The target is a bacterial DUF4296 domain-containing protein.

Target sequence: MWQRSALIALCAVLLAACSGSDDRFVETYTDILVVRMSQRDSTDGNRQVQDVLAKHGYSEEAFRREFIERARDPERLRTLLDTARARALRHVELKAKLQQSNRQR

Starting minibinder sequence: MSIFSKDIYEEAKTTILYRFEKKLKKAKKEKNNDGDDETVKEALKYAKKFFKEFFKDIKKDFELMS

Structure prediction before any mutation:
């Protein structure tokens, strides 16, 4: 309790508990967008989306329900989706840049 | 199809529009003596524009994901 390090660790735990479901949703949506931007129309893309859902602890039905539940607050849902879209675009841009820069290959 | 089928899009759209209409109804009751037509019309115009763009973006996502 006296140590600032202990206080910081406690805040980090509380912060994770408070926003964990929003982060999980945003990361899941982001990863799905990245898969689809990379593999628009393939059986492998569908498989990778299922892997993303499983990685984050979602079934299809659970993710669908969470999307609909979050639709009850459209302004917040918009913020989460905007965040996911920006993240996905940045991921795809970085990947393309690294491939362009990779002269050793 | 995937979890981003037309079905989930339409369900999300219905949920959002229904909830928005309920909020608007509530706001009208609270201001119910305010010439109601002008203020409510302005709010509806703004909301319609907001949701049109919002749903357009979601639809675009779902087209990518399907």
């Amino acid at each position: 309790m006296w140590q600032r390090s202990a206080l910081i660790a406690l805040c980090a735990v509380l912060l994770a508990a408070c926003s964990g479901s929003d982060d999980r949703f945003v990361e899941t949506y982001t990863d799905i967008l990245v898969v689809r931007m990379s593999q628009r129309d393939s059986t492998d893309g569908n498989r990778q989306v299922q892997d993303v859902l499983a990685k984050h602890g979602y079934s299809e039905e659970a993710f669908r329900r969470e999307f609909i539940e979050r639709a009850r607050d459209p302004e917040r849902l918009r913020t989460l989706l905007d965040t996911a879209r920006a993240r996905a675009l940045r991921h795809v841009e970085l990947k393309a840049k690294l491939q362009q820069s990779n002269r050793q290959r | 199809m995937s979890i981003f089928s037309k079905d989930i899009y339409e369900e999300a759209k219905t949920t959002i529009l229904y909830r928005f209409e309920k909020k608007l109804k509530k706001a009208k009751k609270e201001k119910n003596n305010d010439g109601d037509d002008e203020t409510v019309k302005e709010a509806l115009k703004y909301a319609k524009k907001f949701f049109k763009e919002f749903f357009k973006d979601i639809k675009k996502d779902f087209e990518l994901m399907s």

All structures and binding effects described here are computed rather than measured, and may be mistaken.

## Step 1: I16L and R19I

With I16L and R19I in the binder's first helix, predicted binding is essentially unchanged. Leu16 covers target Ala71 and Pro74, as isoleucine does. Ile19 gives up arginine's hydrogen bond to the backbone of target Arg72, but still lies against that residue and adds Pro74, so nonpolar contact may offset the lost bond. The starting design remains the incumbent.

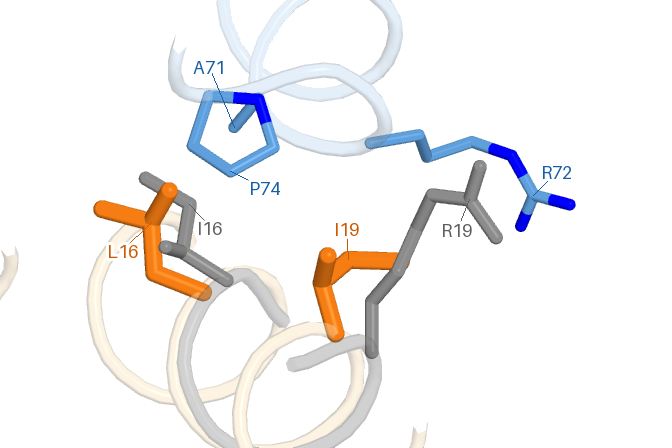
R19I and I16L near target Ala71, Arg72 and Pro74, with the old binder laid onto the new pose (old side chains gray, new ones orange, target residues blue). Each close-up shows one of several predicted models, with close polar atoms joined by dashes; the text goes by what most predictions agree on, which may be fewer bonds.

## Step 2: I3T, F4I, D57E and I58V

Predicted affinity decreases with I3T, F4I, D57E and I58V, and the incumbent stays. The variant has no reliable modelled placement. In the incumbent, Ile3 contacts target Leu53 and Glu60, Phe4 meets target Ile32 and Phe63, and Ile58 meets target Phe67 and Leu81. Shrinking all three plausibly leaves these surfaces poorly covered, while Glu57 retains a negative charge at a position near target Asp82.

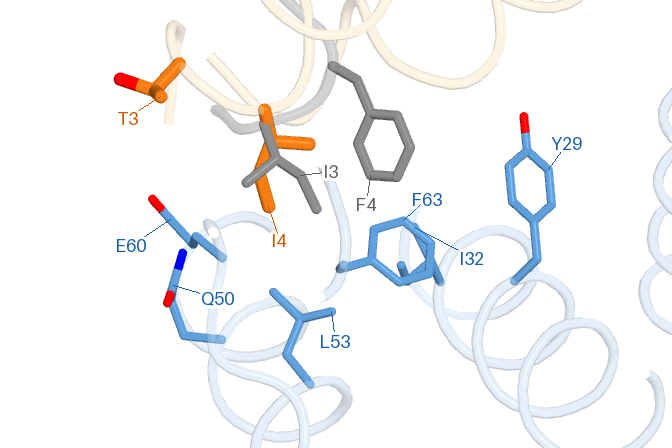
F4I and I3T with target Ile32, Leu53, Glu60 and Phe63.

## Step 3: F50Y and F62D

F50Y and F62D, in the second helix, weaken the modelled interaction and are discarded. The variant's position on the target is uncertain. In the incumbent, Phe50 rests on target Arg78 and Phe62 on target Phe67. Placing a carboxylate beside that aromatic ring is probably costly, although the tyrosine may also contribute.

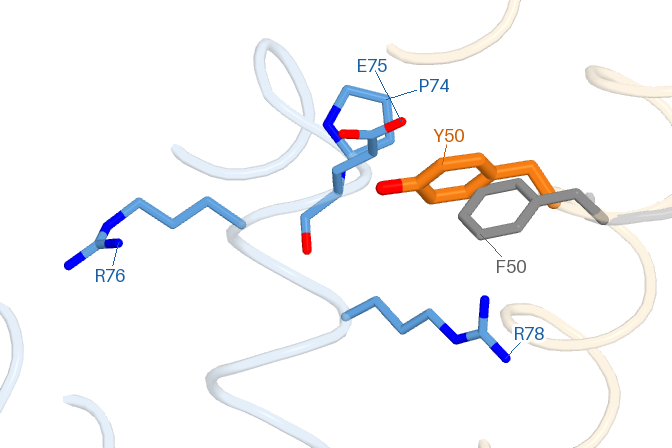
F50Y near target Pro74, Glu75 and Arg78, with the variant laid onto the earlier pose.

## Step 4: F4W and K23R

Predicted binding is improved by F4W and K23R, giving a new incumbent. Trp4 keeps the contact with target Phe63, though not with Ile32. Lys23 has no consistent partner, whereas Arg23 forms a salt bridge with target Glu75, perhaps helped by its longer reach. Either the larger ring or the new ion pair could account for the gain.

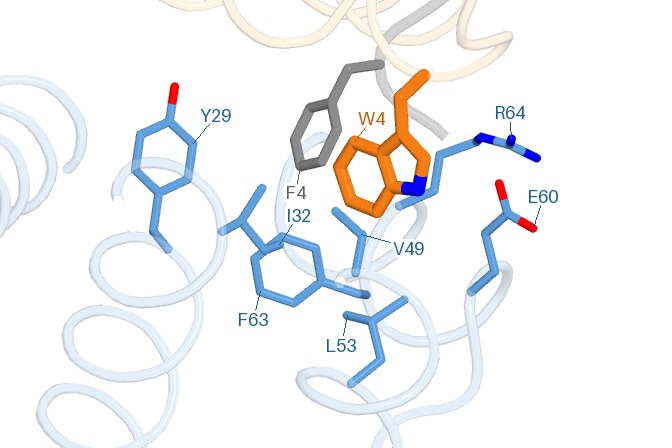
F4W among target Ile32, Val49, Leu53, Glu60 and Phe63.

## Step 5: S2L and F50Y

The pair S2L and F50Y reduces predicted binding and is not retained. Leu2, near the binder's amino terminus, makes a backbone hydrogen bond with target Arg64. Tyr50 hydrogen-bonds to target Arg78 but loses phenylalanine's contacts with Pro74 and Glu75. The binder's Tyr46 also loses its hydrogen bond to target Glu75, and its Glu53 loses a salt bridge to target Arg78. The new bonds apparently do not compensate.

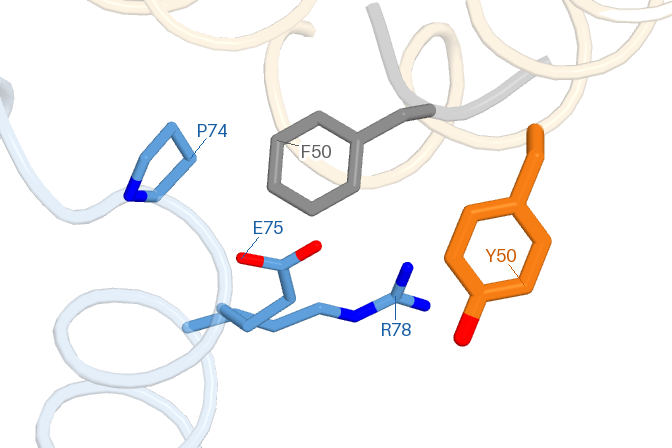
F50Y with target Pro74, Glu75 and Arg78.

## Step 6: Y46L and L64F

With Y46L and L64F, predicted affinity decreases sharply, so the incumbent stands. No dependable complex is obtained. Leucine cannot reproduce the hydrogen bond from Tyr46 to target Glu75. Leu64 only grazes target Arg36 and Met37, and a rigid ring might fit poorly there. The two effects cannot be separated.

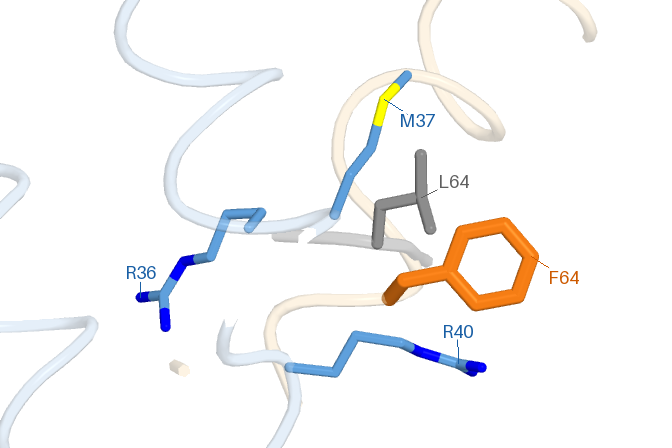
L64F near target Arg36, Met37 and Arg40, with the variant laid onto the earlier pose.

## Step 7: E11Q and T15V

The modelled interaction gets stronger with E11Q and T15V, and both are carried forward. The partners stay the same: target Ile68 for Gln11, and target Ala71 and Arg72 for Val15. The contacts therefore do not explain the gain, but removing a charge and a hydroxyl may make this face of the first helix easier to bury.

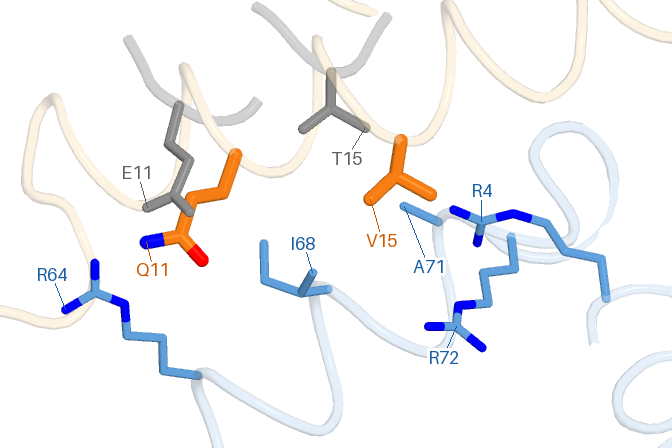
T15V and E11Q with target Ile68, Ala71 and Arg72.

## Step 8: I16L and M65I

Combining I16L and M65I greatly reduces predicted binding, and the incumbent is kept. Leu16 holds target Pro74 but loses Ala71, and binder Phe54 loses target Leu81. Ile65 keeps methionine's contacts with target Ile32 and Arg36, adding Leu33 and a backbone hydrogen bond to Arg36. These modest shifts do not account for so large a drop.

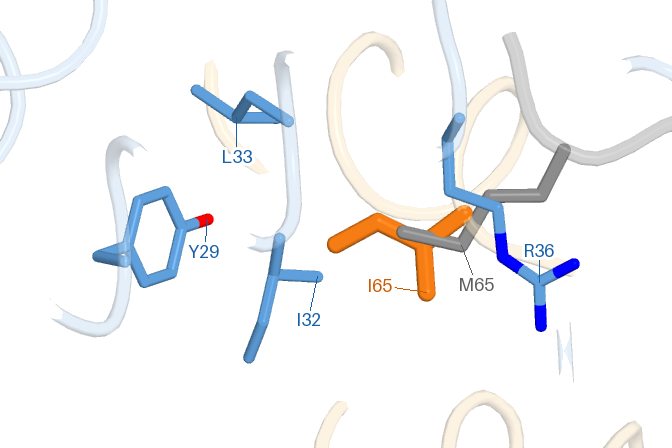
M65I with target Tyr29, Ile32, Leu33 and Arg36.

## Step 9: F54L and D57E

F54L and D57E decrease predicted affinity, leaving the incumbent in place. Phe54 spans target Leu77, Arg78 and Leu81, whereas Leu54 meets Pro74 and Arg78 and leaves both target leucines. Glu57 gains salt bridges to target Arg78 and Arg85, though it remains near Asp82. The lost hydrophobic coverage seems to outweigh the added ion pairs.

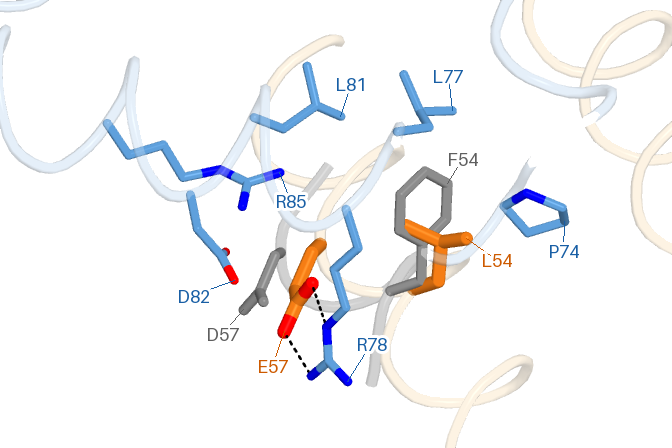
F54L and D57E with target Leu77, Arg78, Leu81, Asp82 and Arg85.

## Step 10: R19V and F62M

R19V and F62M improve predicted binding, and the variant becomes the incumbent. Val19 trades the hydrogen bond to the backbone of target Arg72 for nonpolar contact with Arg72 and Pro74. A similar trade accompanies no gain in step 1, so it may not be the cause. Neither phenylalanine nor methionine at position 62 engages the target consistently here, but binder Tyr9 now hydrogen-bonds to target Tyr29 and lies against Phe67.

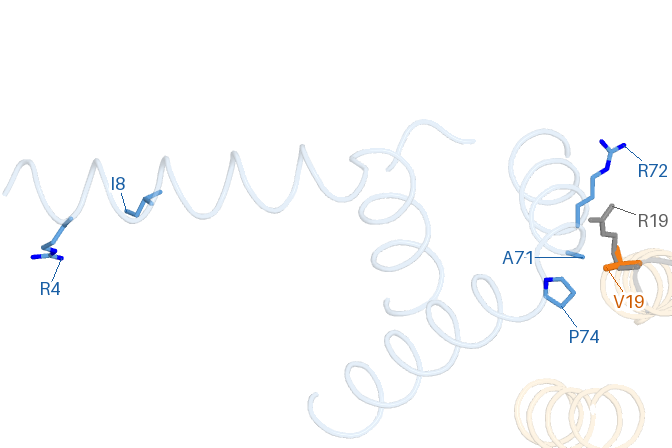
R19V with target Ala71, Arg72 and Pro74.

## Step 11: W4F, Y9R, Y46R and E53R

The modelled interaction gets weaker with W4F, Y9R, Y46R and E53R, all of which are dropped. Phe4 loses tryptophan's contacts with target Ile32 and Val49, while gaining Phe67. Arg9 and Arg46 find no lasting partners, forfeiting the tyrosines' hydrogen bonds to target Tyr29 and Glu75. Arg53 pairs with target Asp82, but places a positive charge near Arg78, the former partner of the binder's glutamate. Any of these losses could contribute.

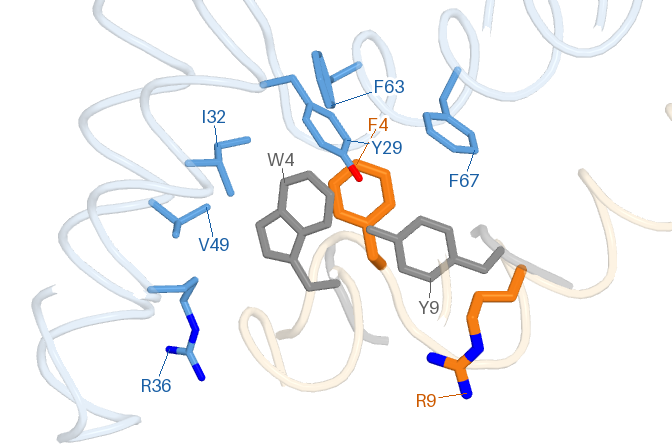
W4F and Y9R with target Tyr29, Ile32, Val49, Phe63 and Phe67.

## Step 12: V15T, I16S, F50T and F54L

Predicted binding is reduced by V15T, I16S, F50T and F54L, and the incumbent holds. Thr15 keeps valine's partners, while Ser16 replaces packing on target Ala71 and Pro74 with a hydrogen bond to the Ala71 backbone. Thr50 only brushes target Arg78, and Leu54 again misses target Leu77 and Leu81. Smaller or more polar side chains probably cover this region too thinly.

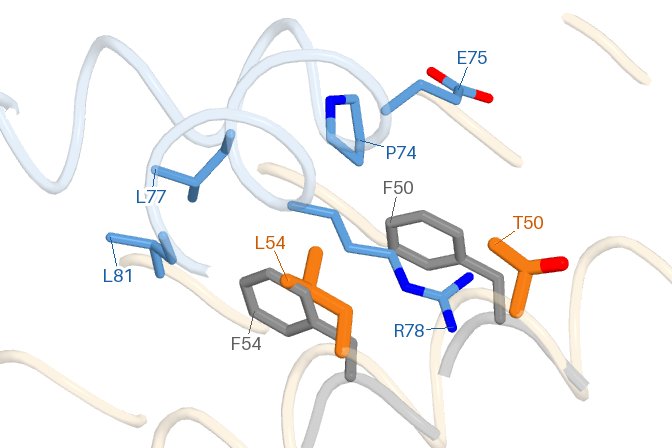
F54L and F50T with target Pro74, Glu75, Leu77, Arg78 and Leu81.

## Step 13: D7Q, K56Q, D57E and M65I

Predicted affinity increases with D7Q, K56Q, D57E and M65I, which enter the incumbent. Gln7 settles against target Arg64, Gln56 has no regular target contact, and Ile65 keeps methionine's partners. Glu57 again bridges to target Arg78 and Arg85, this time with binder Phe54 intact, which supports attributing the loss in step 9 to F54L. Elsewhere, Trp4 exchanges target Ile32 for Leu53 and a hydrogen bond to the Glu60 backbone, Gln11 bonds to target Arg64, and Tyr9 disengages. No single mutation can be credited.

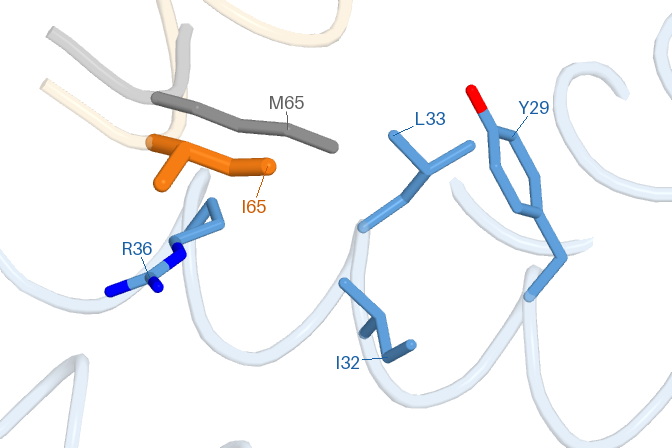
M65I beside target Tyr29, Ile32, Leu33 and Arg36.

## Step 14: W4F and D61Q

W4F and D61Q make the modelled interaction much weaker and are rejected. The variant cannot be placed with confidence. Phenylalanine lacks the ring NH with which Trp4 can bond to the backbone of target Glu60. Asp61 hydrogen-bonds to target Tyr29 and forms a salt bridge with Arg85, which neutral glutamine cannot do. Two anchors may thus be weakened at once.

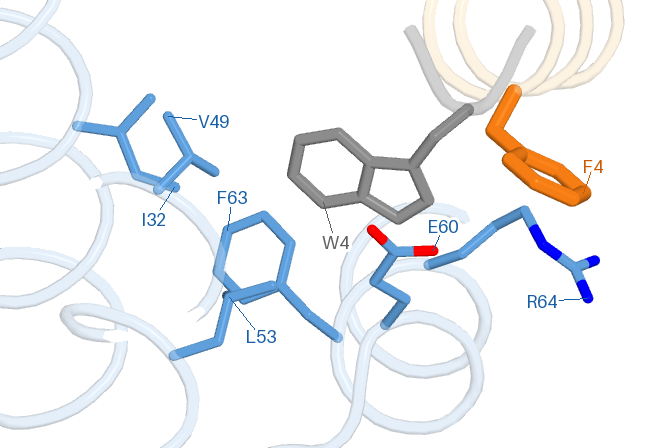
W4F near target Val49, Leu53, Glu60 and Phe63, with the variant laid onto the earlier pose.

## Step 15: I3K, I16L, K26A and F55I

With I3K, I16L, K26A and F55I, predicted binding is improved, and this variant takes over as the incumbent. Leu16 retains target Ala71 and Pro74, and the other mutated positions have no stable target contact before or after. Binder Phe51 and Phe54 gain target Pro74, while Tyr46 loses its hydrogen bond to target Glu75 and Glu57 its bridge to target Arg85. The benefit may be indirect, through how the helices sit. Since the incumbent now carries both mutations from step 8, their effect appears to depend on the surrounding sequence.

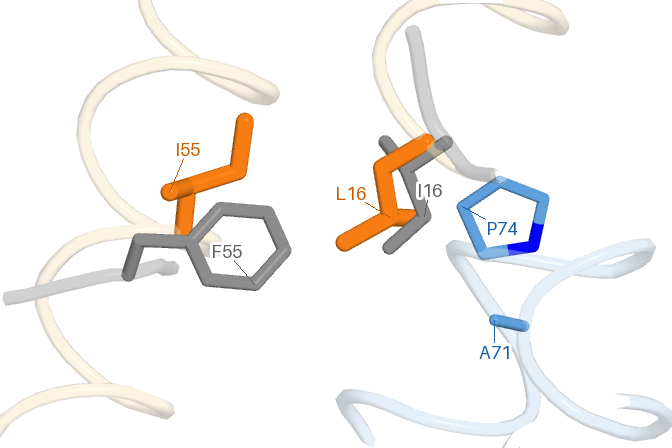
I16L and F55I, shown with target Ala71 and Pro74.

## Step 16: W4D, Q7W, A12W and R23S

Predicted affinity decreases steeply with W4D, Q7W, A12W and R23S, and none is kept. The modelled placement is unreliable. Asp4 puts a charge where tryptophan covers target Val49, Leu53 and Phe63, and Ser23 cannot form the salt bridge to target Glu75. Tryptophan may also crowd position 12, where alanine fits against target Phe67, or position 7, beside target Arg64.

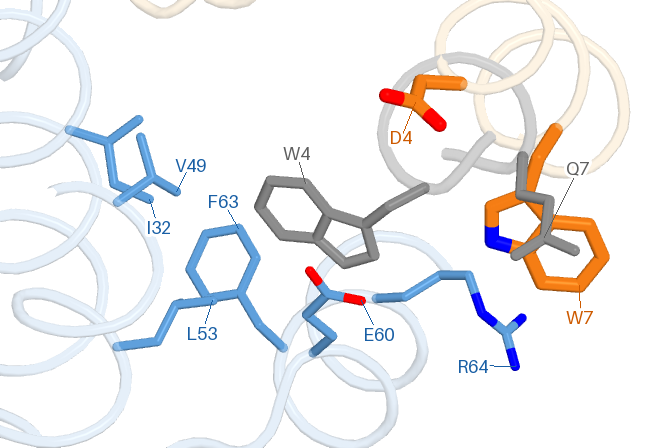
W4D and Q7W near target Val49, Leu53, Phe63 and Arg64, with the variant laid onto the earlier pose.

## Final design and target preferences

The best design is the incumbent from step 15, which accumulates the mutations of steps 4, 7, 10, 13 and 15. Its predicted binding is greatly improved over the start, and its interface is modelled with confidence.

Final sequence: MSKWSKQIYEQAKTVLLYVFEKRLKAAKKEKNNDGDDETVKEALKYAKKFFKEFIQEIKKDMELIS

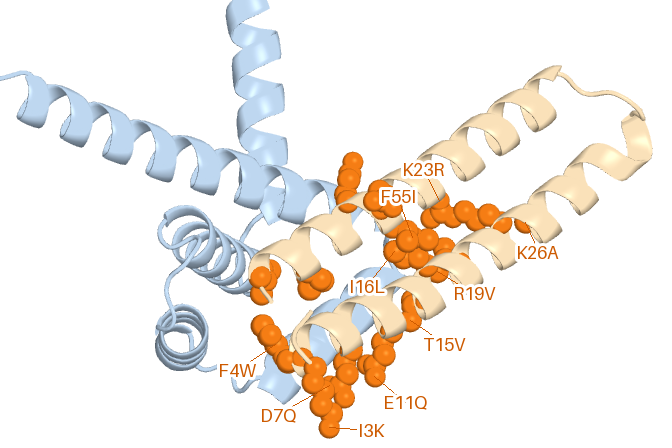
The whole final complex, with the target pale blue, the binder pale orange and side chains that differ from the start as orange spheres.

The predictions favor broad nonpolar coverage by both binder helices, although mutations are always tested in groups and individual roles are inferred. In the first helix, tryptophan suits position 4, against target Val49, Leu53 and Phe63. Ile8 and a small Ala12 meet target Phe67, and aliphatic residues at 15, 16 and 19 cover target Ala71, Arg72 and Pro74. In the second helix, phenylalanines at 50, 51 and 54 gather around target Pro74, with Phe54 extending to Leu77 and Leu81. Ile58 and Met62 contact target Phe67, and Ile65 contacts target Tyr29, Ile32 and Leu33.

The favored polar residues complement nearby target groups: binder Arg23 with Glu75, Glu53 and Glu57 with Arg78, Asp61 with Tyr29 and Arg85, and Gln11 with Arg64. The predictions argue against shrinking the aromatic residues at 4, 50 and 54, placing aspartate at 4 or 62, and neutralizing or reversing the paired charges. They also suggest avoiding new hydrogen bonds or salt bridges that come at the expense of hydrophobic packing.